Client: The target is the tRNA threonylcarbamoyladenosine biosynthesis protein TsaE from a Thiotrichales bacterium.

Target sequence: MQQLGATLALAIPKDKVTVIFLHGDLGAGKTTLVQGFIKALGYTGNVTSPTYNLVTEYPSLTPAVYHFDLYRLNSPEELEFMGIRDYFVSSSISLLEWPENGRGCLPVADIEITIAIQDISRVVNIKQL

Starting minibinder: GVRVYRTSPNTITIIIPEGHEDEVIFEPIYVRDEDGNVIASYVRITVREGEPALLIFRYEISR

Modelled complex:
């Protein structure tokens, strides 16, 4: 999963807004993908999911990267109170874990990645919109 | 082993059995113009057996 994230980070255009939805259960590999993504852009710190704080910003990266985890979102309206729309207006890459919890208040994704565990296999589905 | 296939025109599916994660390779491929500007890129997904899959990104060029 880290290699997929790293390769996506290197391949995705840097001069536009890209929104990536990450679907999958706990432990499927969503945060591992994000770790690879962010580290490939040059970040040297720890990359953990912002499960309780909703978002971690990486503004020093070019483009800026925003990592969302909506697992604990109480209602989609909380996204409006945090000003989530401001994250999608200039060159940036956003990775959203548990995007289904923000339905109605999120932009349309450019890429949807679903990671499922089926028996002893990880099934990765990558959809471009 | 690891399998990759295109399930629709805009969708790629990768099946990675436990313990076989090193049997898939992801590589960025860049297409550049004469000035060295990237005009397109690909994620190339390579498995041990079968044809690689490509996830294509096109860059917007104002010139």
């Amino acid at each position: 999963m880290q290699q997929l994230g790293a390769t996506l980070a290197l391949a995705i255009p840097k001069d536009k807004v890209t929104v990536i939805f990450l679907h999958g259960d706990l432990g499927a590999g969503k945060t591992t993908l994000v770790q690879g993504f962010i580290k490939a852009l040059g970040y040297t710190g720890n990359v953990t999911s912002p499960t309780y704080n909703l978002v971690t910003e990486y503004p020093s990266l070019t483009p800026a990267v925003y990592h969302f985890d909506l697992y604990r979102l109480n209602s989609p309206e909380e996204l409006e109170f945090m000003g989530i729309r401001d994250y999608f207006v200039s060159s940036s890459i956003s990775l959203l874990e548990w995007p289904e919890n923000g339905r109605g208040c999120l932009p349309v994704a450019d890429i949807e990645i679903t990671i499922a565990i089926q028996d002893i296999s990880r099934v990765v589905n990558i959809k471009q919109l | 082993g690891v399998r990759v296939y295109r399930t629709s025109p805009n969708t790629i599916t990768i099946i990675i059995p436990e313990g076989h994660e090193d049997e898939v390779i992801f590589e960025p491929i860049y297409v550049r113009d004469e000035d060295g500007n990237v005009i397109a890129s690909y994620v190339r997904i390579t498995v041990r057996e079968g044809e690689p899959a490509l996830l294509i990104f096109r860059y917007e060029i104002s010139r």

Consultant: All structures and binding outcomes here are computed, not measured.

Client: The first round gives the binder tryptophan in place of Ile14, phenylalanine in place of Ile15, arginine in place of Glu18 and glutamate in place of Pro28. The original residues meet target Val124, Val123, Ile120 and Thr7/Leu10, respectively. Does this help or hurt?

Consultant: It hurts badly in the prediction, leaving no reliable binding arrangement. Binder Ile14 and Ile15 sit in a strand that pairs with the target's, so extra bulk might disrupt the pairing, though any of the substitutions could be responsible.

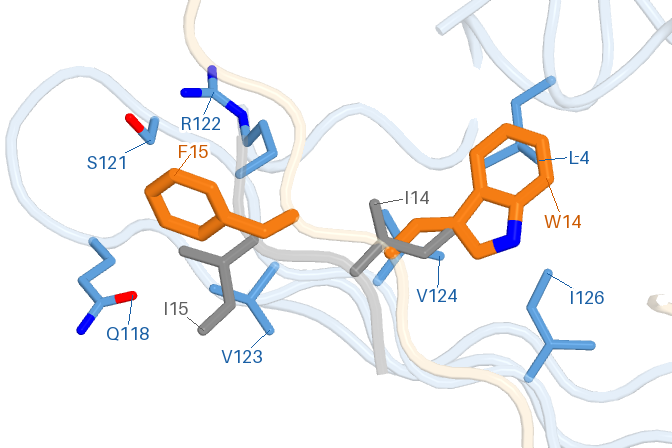
Tryptophan in place of Ile14 and phenylalanine in place of Ile15 near target Val123 and Val124, with old side chains gray, new ones orange and target residues blue. Only one of the repeated predictions is pictured each time, with dashes for its possible hydrogen bonds; the description keeps to bonds found in a majority of the models.

Client: Could tryptophan in place of Ile12 and tyrosine in place of Ile15 weaken the interaction? Ile12 pairs backbones with target Ile126, and Ile15 rests against target Val123.

Consultant: Unlikely; predicted binding stays similar. Both contacts persist, and binder Arg58 gains a backbone hydrogen bond to target Lys16. Aromatic rings seem tolerated here, but the starting design remains the current lead.

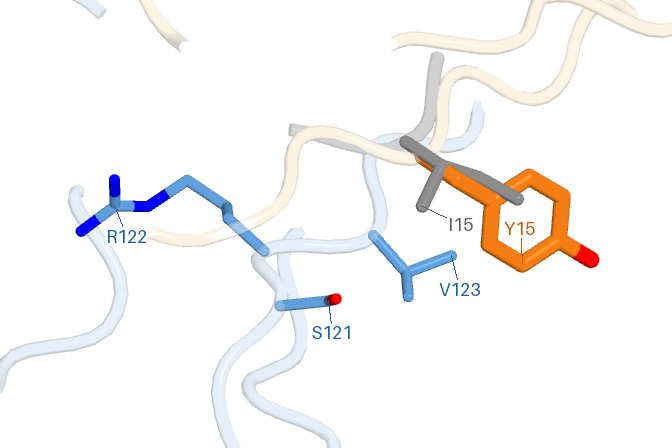
Tyrosine in place of Ile15, beside target Ser121, Arg122 and Val123.

Client: Is isoleucine in place of Thr11, with histidine in place of Tyr59, predicted to be an improvement? Thr11 grazes target Asn125 through Lys127, while Tyr59 touches target Pro13 and hydrogen-bonds to target Ala11's backbone.

Consultant: Yes, an improvement, and both carry forward. Binder Ile11 packs against target Lys127, plausibly because isoleucine suits lysine's hydrocarbon stem. Binder His59 keeps the proline contact, without the hydrogen bond in this model.

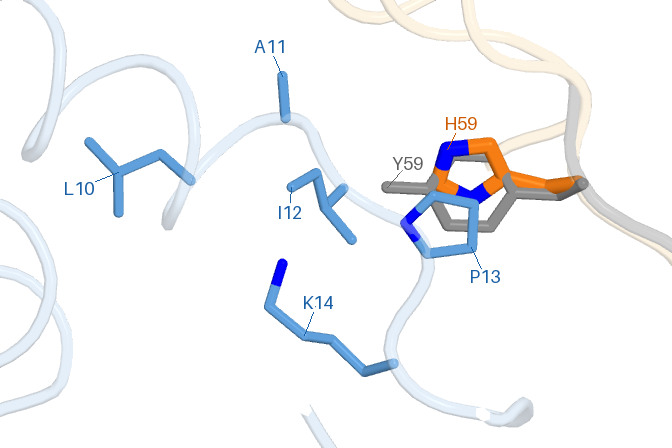
Histidine in place of Tyr59, near target Ala11 and Pro13.

Client: Does arginine in place of Pro28, with leucine in place of Ile56, help or hurt? Pro28 lies against target Thr7 and Leu10, and Ile56 makes a backbone hydrogen bond to target Gln128.

Consultant: It is predicted to hurt. The binder shifts, with Arg28 reaching target Ala11 and Pro13 and Leu56 losing its bond. Contacts form with target Met1 and Leu4, but packing against target Gln3, Ile120 and Val123 disappears. Compact proline may seat better on this helix.

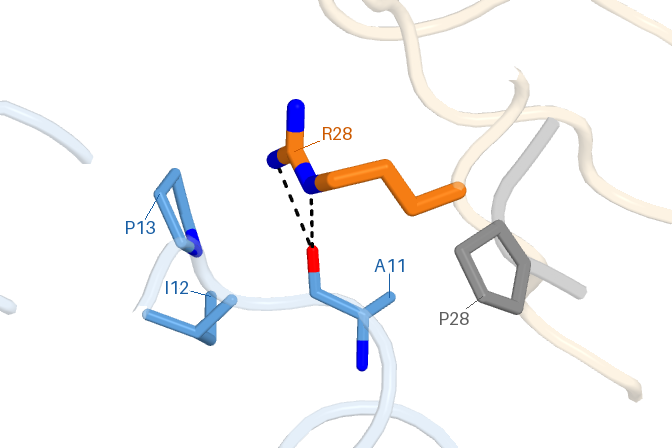
Arginine in place of Pro28 near target Ala11 and Pro13, with the old binder overlaid on the new pose.

Client: Next come tyrosine in place of Thr7, histidine in place of Val43, tryptophan in place of Phe57 and valine in place of His59. Binder Thr7 has no steady contact, Val43 touches target Thr7 and Leu8, Phe57 touches target Ala11 through Pro13 and Ile111, and His59 touches target Pro13. Could these weaken the interaction?

Consultant: Yes, severely; the prediction finds no dependable pose. Polar histidine and bulky tryptophan may fit this largely hydrophobic patch poorly, although neither is tested alone.

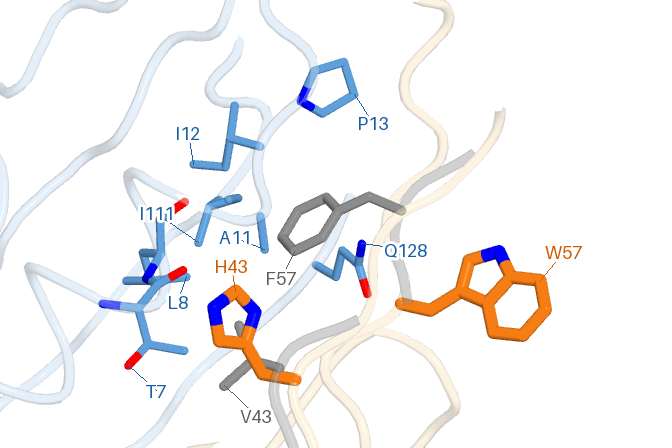
Tryptophan in place of Phe57 and histidine in place of Val43, overlaid on the earlier pose near target Leu8, Ala11 and Ile111.

Client: Consider tyrosine in place of Phe26, aspartate in place of Glu27, tyrosine in place of Leu54 and leucine in place of Ile56. Phe26 covers target Gln3, Leu4 and Thr7, Glu27 brushes that threonine, Leu54 has no regular partner, and Ile56 bonds to target Gln128. Is this predicted to beat the current lead?

Consultant: Yes, and all four are kept. The contacts stay the same, so they don't explain the gain. Binder Leu56 retains its backbone bond here, suggesting that leucine alone did not cause the earlier shift.

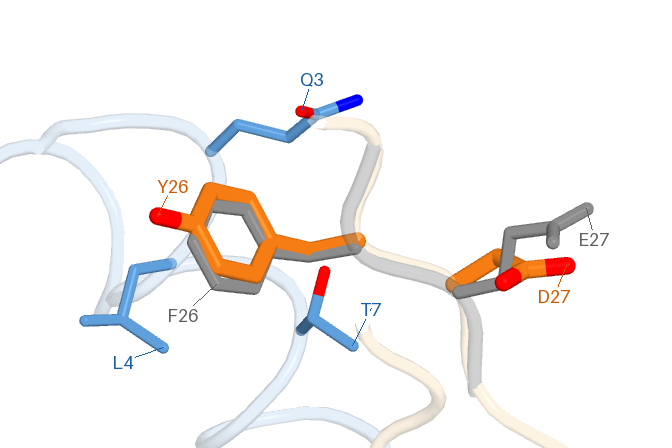
Tyrosine in place of Phe26 and aspartate in place of Glu27, near target Gln3, Leu4 and Thr7.

Client: Does leucine in place of Ile12, with tyrosine in place of Phe57, help or hurt? Binder Ile12 pairs with target Ile126, and Phe57 nestles among target Leu8, Ala11, Ile12, Pro13 and Ile111.

Consultant: It hurts predicted binding. The pairing holds, but binder Tyr57 trades target Leu8 for Gln128. The added hydroxyl may displace the ring from its hydrophobic seat, though the leucine could also contribute.

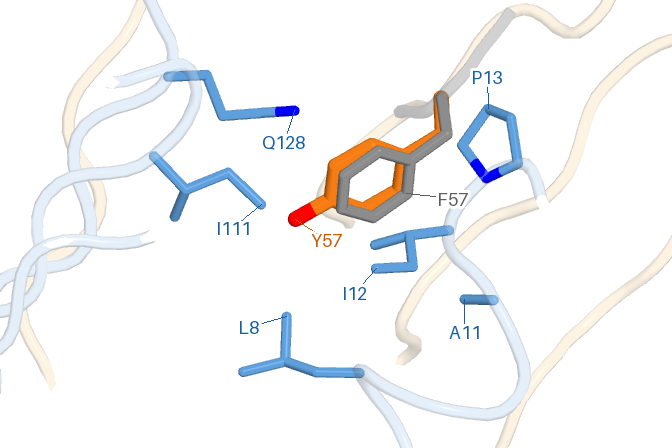
Tyrosine in place of Phe57, among target Leu8, Pro13, Ile111 and Gln128.

Client: Could valine in place of Ile16, leucine in place of Pro17 and phenylalanine in place of Tyr26 weaken the interaction? Ile16 pairs with target Arg122, Pro17 skims target Ile120 and Ser121, and Tyr26 covers target Gln3, Leu4 and Thr7.

Consultant: Yes, it likely weakens it greatly. Yet the main contacts survive, and binder Leu17 even packs against target Ile120. Losing proline's rigidity or tyrosine's hydroxyl might matter, but the contacts don't account for the drop.

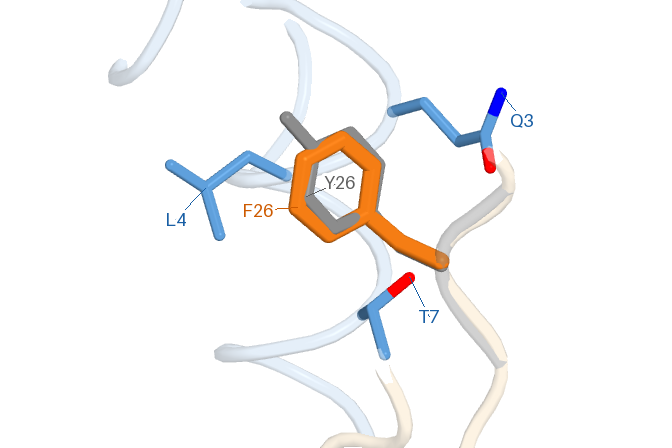
Phenylalanine in place of Tyr26, beside target Gln3, Leu4 and Thr7.

Client: What about phenylalanine in place of Tyr42, threonine in place of Leu55, histidine in place of Leu56 and glutamine in place of Ser62? Tyr42 grazes target Ala11, Leu55 presses against target Ile126 and Gln128, Leu56 bonds to that glutamine, and Ser62 has no lasting contact. Is that a predicted improvement?

Consultant: No, a step backward. Binder His56 keeps the backbone bond, but Thr55 scarcely reaches its partners and Phe57 loses target Leu8. Threonine is probably too short and polar to fill leucine's space.

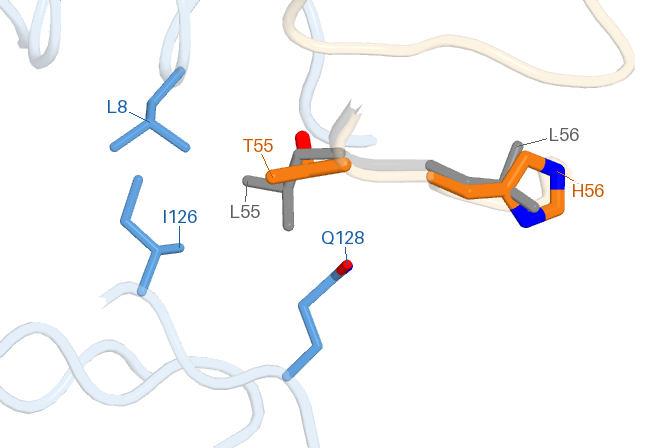
Threonine in place of Leu55 and histidine in place of Leu56, near target Leu8, Ile126 and Gln128.

Client: Now take alanine in place of Ile12, tyrosine in place of Ile14, aspartate in place of Glu21 and serine in place of Tyr26. The isoleucines pair with target Ile126 and Val124, Glu21 brushes target Arg122, and Tyr26 lies on the target's first helix. Do these help or hurt?

Consultant: They hurt greatly in the model, which settles on no convincing complex. Alanine and serine remove packing surface, while tyrosine may crowd the strand pairing. Their effects cannot be separated.

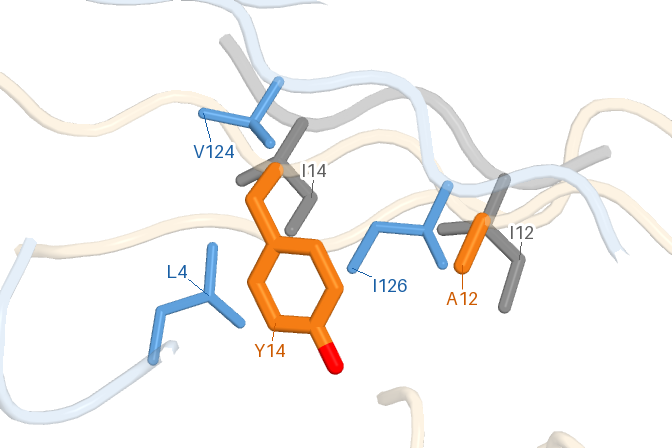
Tyrosine in place of Ile14 and alanine in place of Ile12, near target Leu4, Val124 and Ile126.

Client: Could aspartate in place of Glu18, glutamate in place of Tyr26, leucine in place of Tyr30 and isoleucine in place of Arg58 weaken the interaction? Glu18 holds target Ile120, Tyr26 covers the helix, Tyr30 hydrogen-bonds to target Leu10's backbone, and Arg58 skims target Pro13 and Lys16.

Consultant: Yes, predicted binding falls sharply. Binder Asp18 gains a salt bridge to target Arg122, and Ile58 a backbone bond to target Lys16. However, binder Glu26 only grazes target Thr7, and Leu30 loses its hold. Losing the tyrosines' helix contacts probably outweighs those gains.

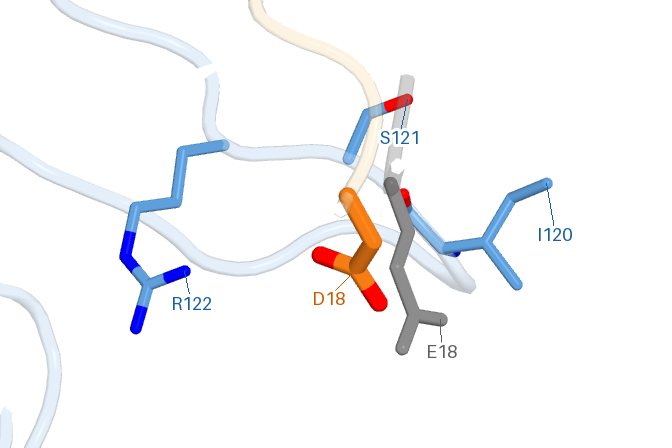
Aspartate in place of Glu18, near target Ile120 and Arg122.

Client: Is the variant with phenylalanine in place of Tyr5, valine in place of Ile12 and valine in place of Ile61 predicted to be an improvement? Only Ile12 steadily meets the target, pairing with its Ile126.

Consultant: Yes, and it becomes the current lead. Binder Val12 keeps the pairing, and the others stay clear of the target. Valine suits strands, but the contacts reveal no cause for the gain.

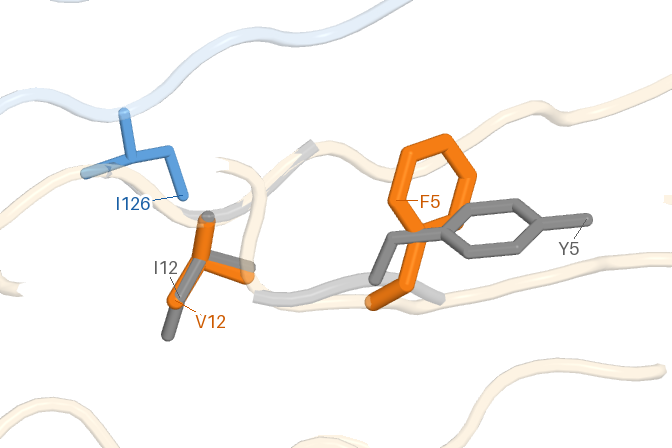
Valine in place of Ile12 and phenylalanine in place of Tyr5, with target Ile126.

Client: Do alanine in place of Ser8, isoleucine in place of Val38 and lysine in place of Arg48 help or hurt? None of these positions consistently touches the target.

Consultant: Neither, by prediction. The replacements are mild and also stay off the interface, which probably explains it. The current lead stands.

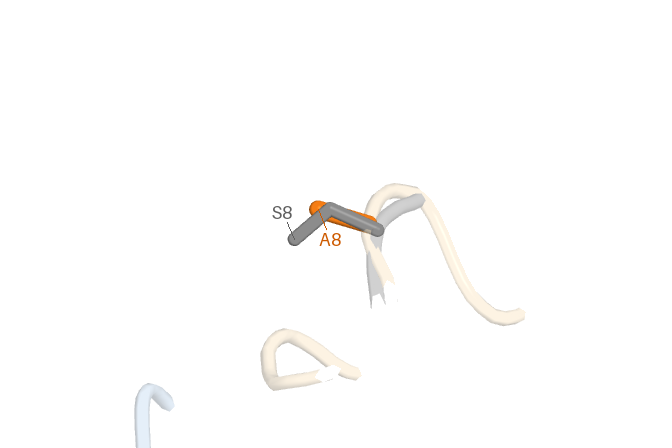
Alanine in place of Ser8, with no target residue close enough to show.

Client: Could lysine in place of Arg48, with glutamate in place of Arg58, weaken the interaction? Arg48 has no steady partner, and Arg58 brushes target Pro13 and Lys16.

Consultant: Unlikely; it should stay similar. Binder Glu58 only grazes target Pro13, so reversing the charge seems to matter little. Neither substitution is kept.

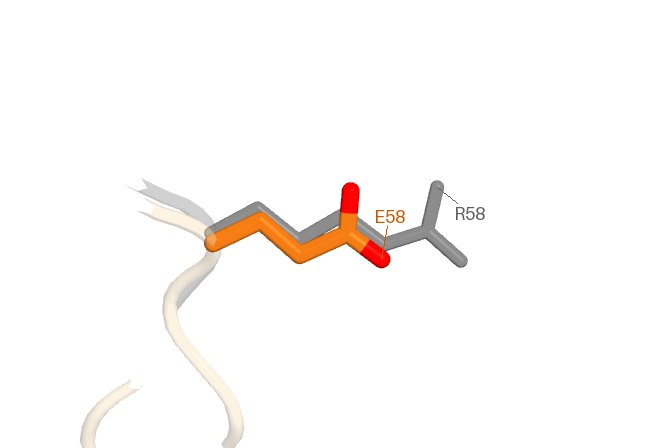
Glutamate in place of Arg58, with no target residue near enough to draw.

Client: Are valine in place of Ile11, leucine in place of Ile14 and asparagine in place of Tyr26 predicted to improve on the current lead? The original residues meet target Lys127, Val124 and the first helix, respectively.

Consultant: No, a large step backward. The contacts persist, and binder Asn26 even adds hydrogen bonding to target Gln3. Those bonds may not compensate for a broad ring, or leucine may fit the strand less well than isoleucine.

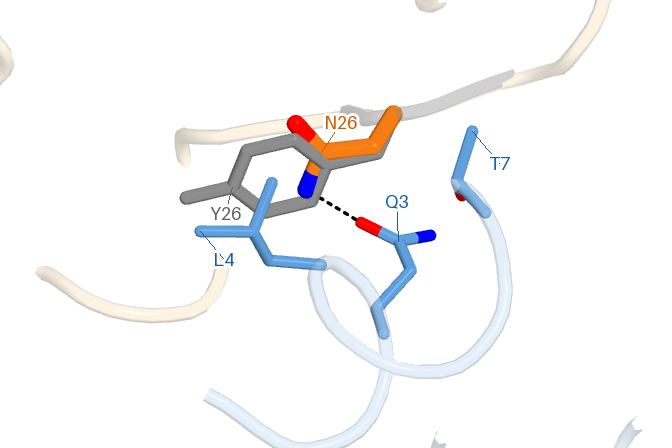
Asparagine in place of Tyr26, beside target Gln3, Leu4 and Thr7.

Client: Does tyrosine in place of Arg32, with glutamate in place of Arg58, help or hurt? Arg32 is off the interface, and Arg58 skims target Pro13 and Lys16.

Consultant: Neither; predicted binding is about level, and the current lead stays. Binder Tyr32 finds no partner and Glu58 remains marginal, again suggesting that charge there is unimportant.

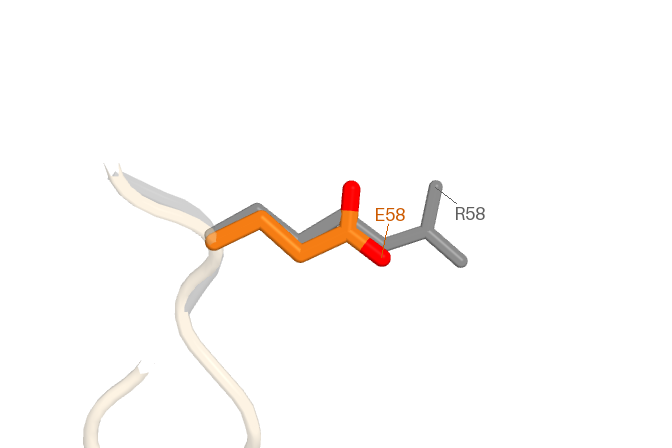
Glutamate in place of Arg58, with no target residue within drawing range.

Client: Could aspartate in place of Glu18, arginine in place of Tyr30, valine in place of Tyr42 and methionine in place of Leu56 weaken the interaction? The original residues meet target Ile120, Leu10, Ala11 (faintly) and Gln128, respectively.

Consultant: Yes, it likely weakens it. Binder Asp18 and Arg30 keep their hydrogen bonds but lose their packing, and the earlier salt bridge is absent. Binder Met56 keeps its bond, Val42 loses touch, and Tyr26 loses its bond to target Thr7. Thinner packing is a plausible cause.

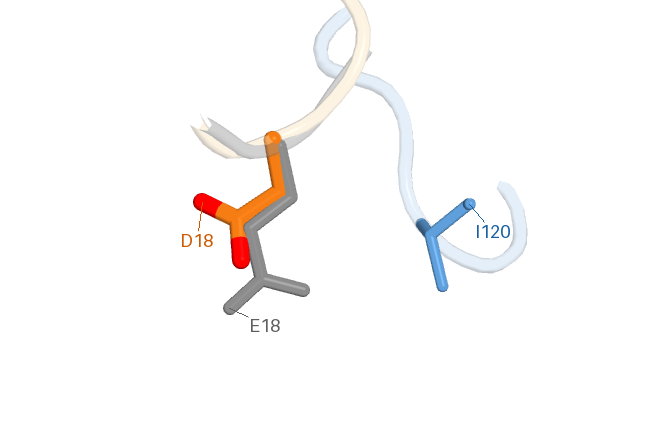
Aspartate in place of Glu18, beside target Ile120.

Client: Take valine in place of Ile11, tyrosine in place of Ile16, leucine in place of Tyr26 and leucine in place of Val43. Ile11 touches target Lys127, Ile16 pairs with target Arg122, and Tyr26 and Val43 lie against the helix. Is this predicted to be an improvement?

Consultant: No, it is far worse. Binder Tyr16 adds packing against target Met1 and Val124, but Leu26 lacks the backbone bond to target Thr7, and Pro28 loses that residue too. The binder may sit less snugly on the helix.

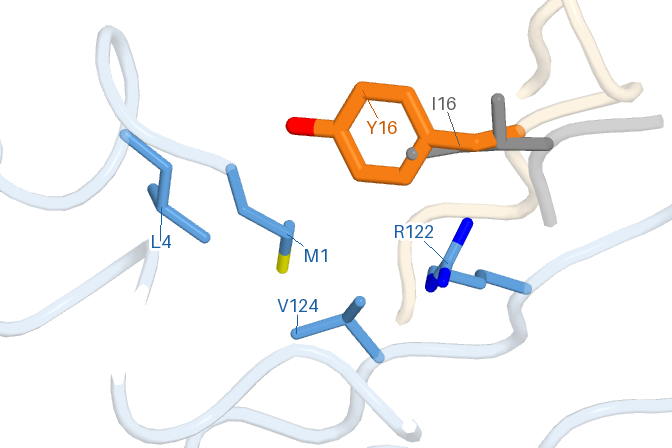
Tyrosine in place of Ile16, among target Met1, Leu4, Arg122 and Val124.

Client: Which design comes out best overall?

Consultant: The one from round twelve, which includes the substitutions from rounds three and six and is predicted to bind far better than the start.

Final sequence: GVRVFRTSPNIVTIIIPEGHEDEVIYDPIYVRDEDGNVIASYVRITVREGEPAYLLFRHEVSR

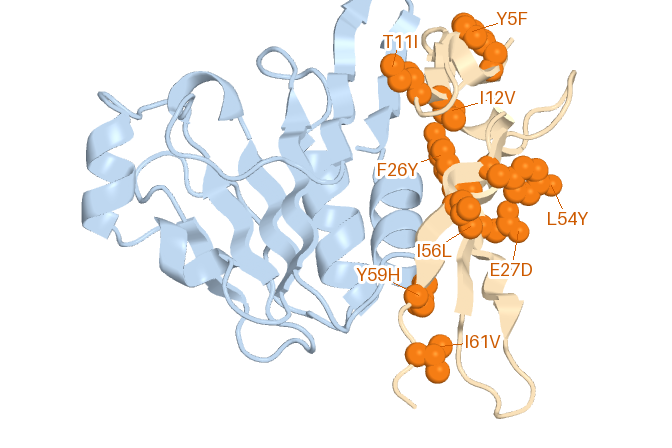
The final complex, with the target pale blue, the binder pale orange and side chains that differ from the start as orange spheres.

Client: What does this target want from a binder?

Consultant: The predictions favor a strand spanning binder positions 10 to 18 that pairs backbones with the target from Ile120 to Gln128. It does best with isoleucine at 11, 14 and 16, valine at 12, and Glu18 against target Ile120.

Along the target's first helix, they favor tyrosine at binder positions 26 and 30, proline at 28 and valine at 43. Binder Ser41 and His59 hydrogen-bond to target Ala11's backbone in the final model. Nonpolar Leu55 and Phe57 on the binder cover target Ile126 and the patch around target Leu8 and Ile111.

Every round that replaces binder Ile14 or Tyr26 does far worse in the predictions, though always alongside other substitutions. The predictions also discourage polar side chains in the hydrophobic patch and giving up packing for extra hydrogen bonds or a salt bridge, while charge changes at binder positions 32 and 58 appear to offer little.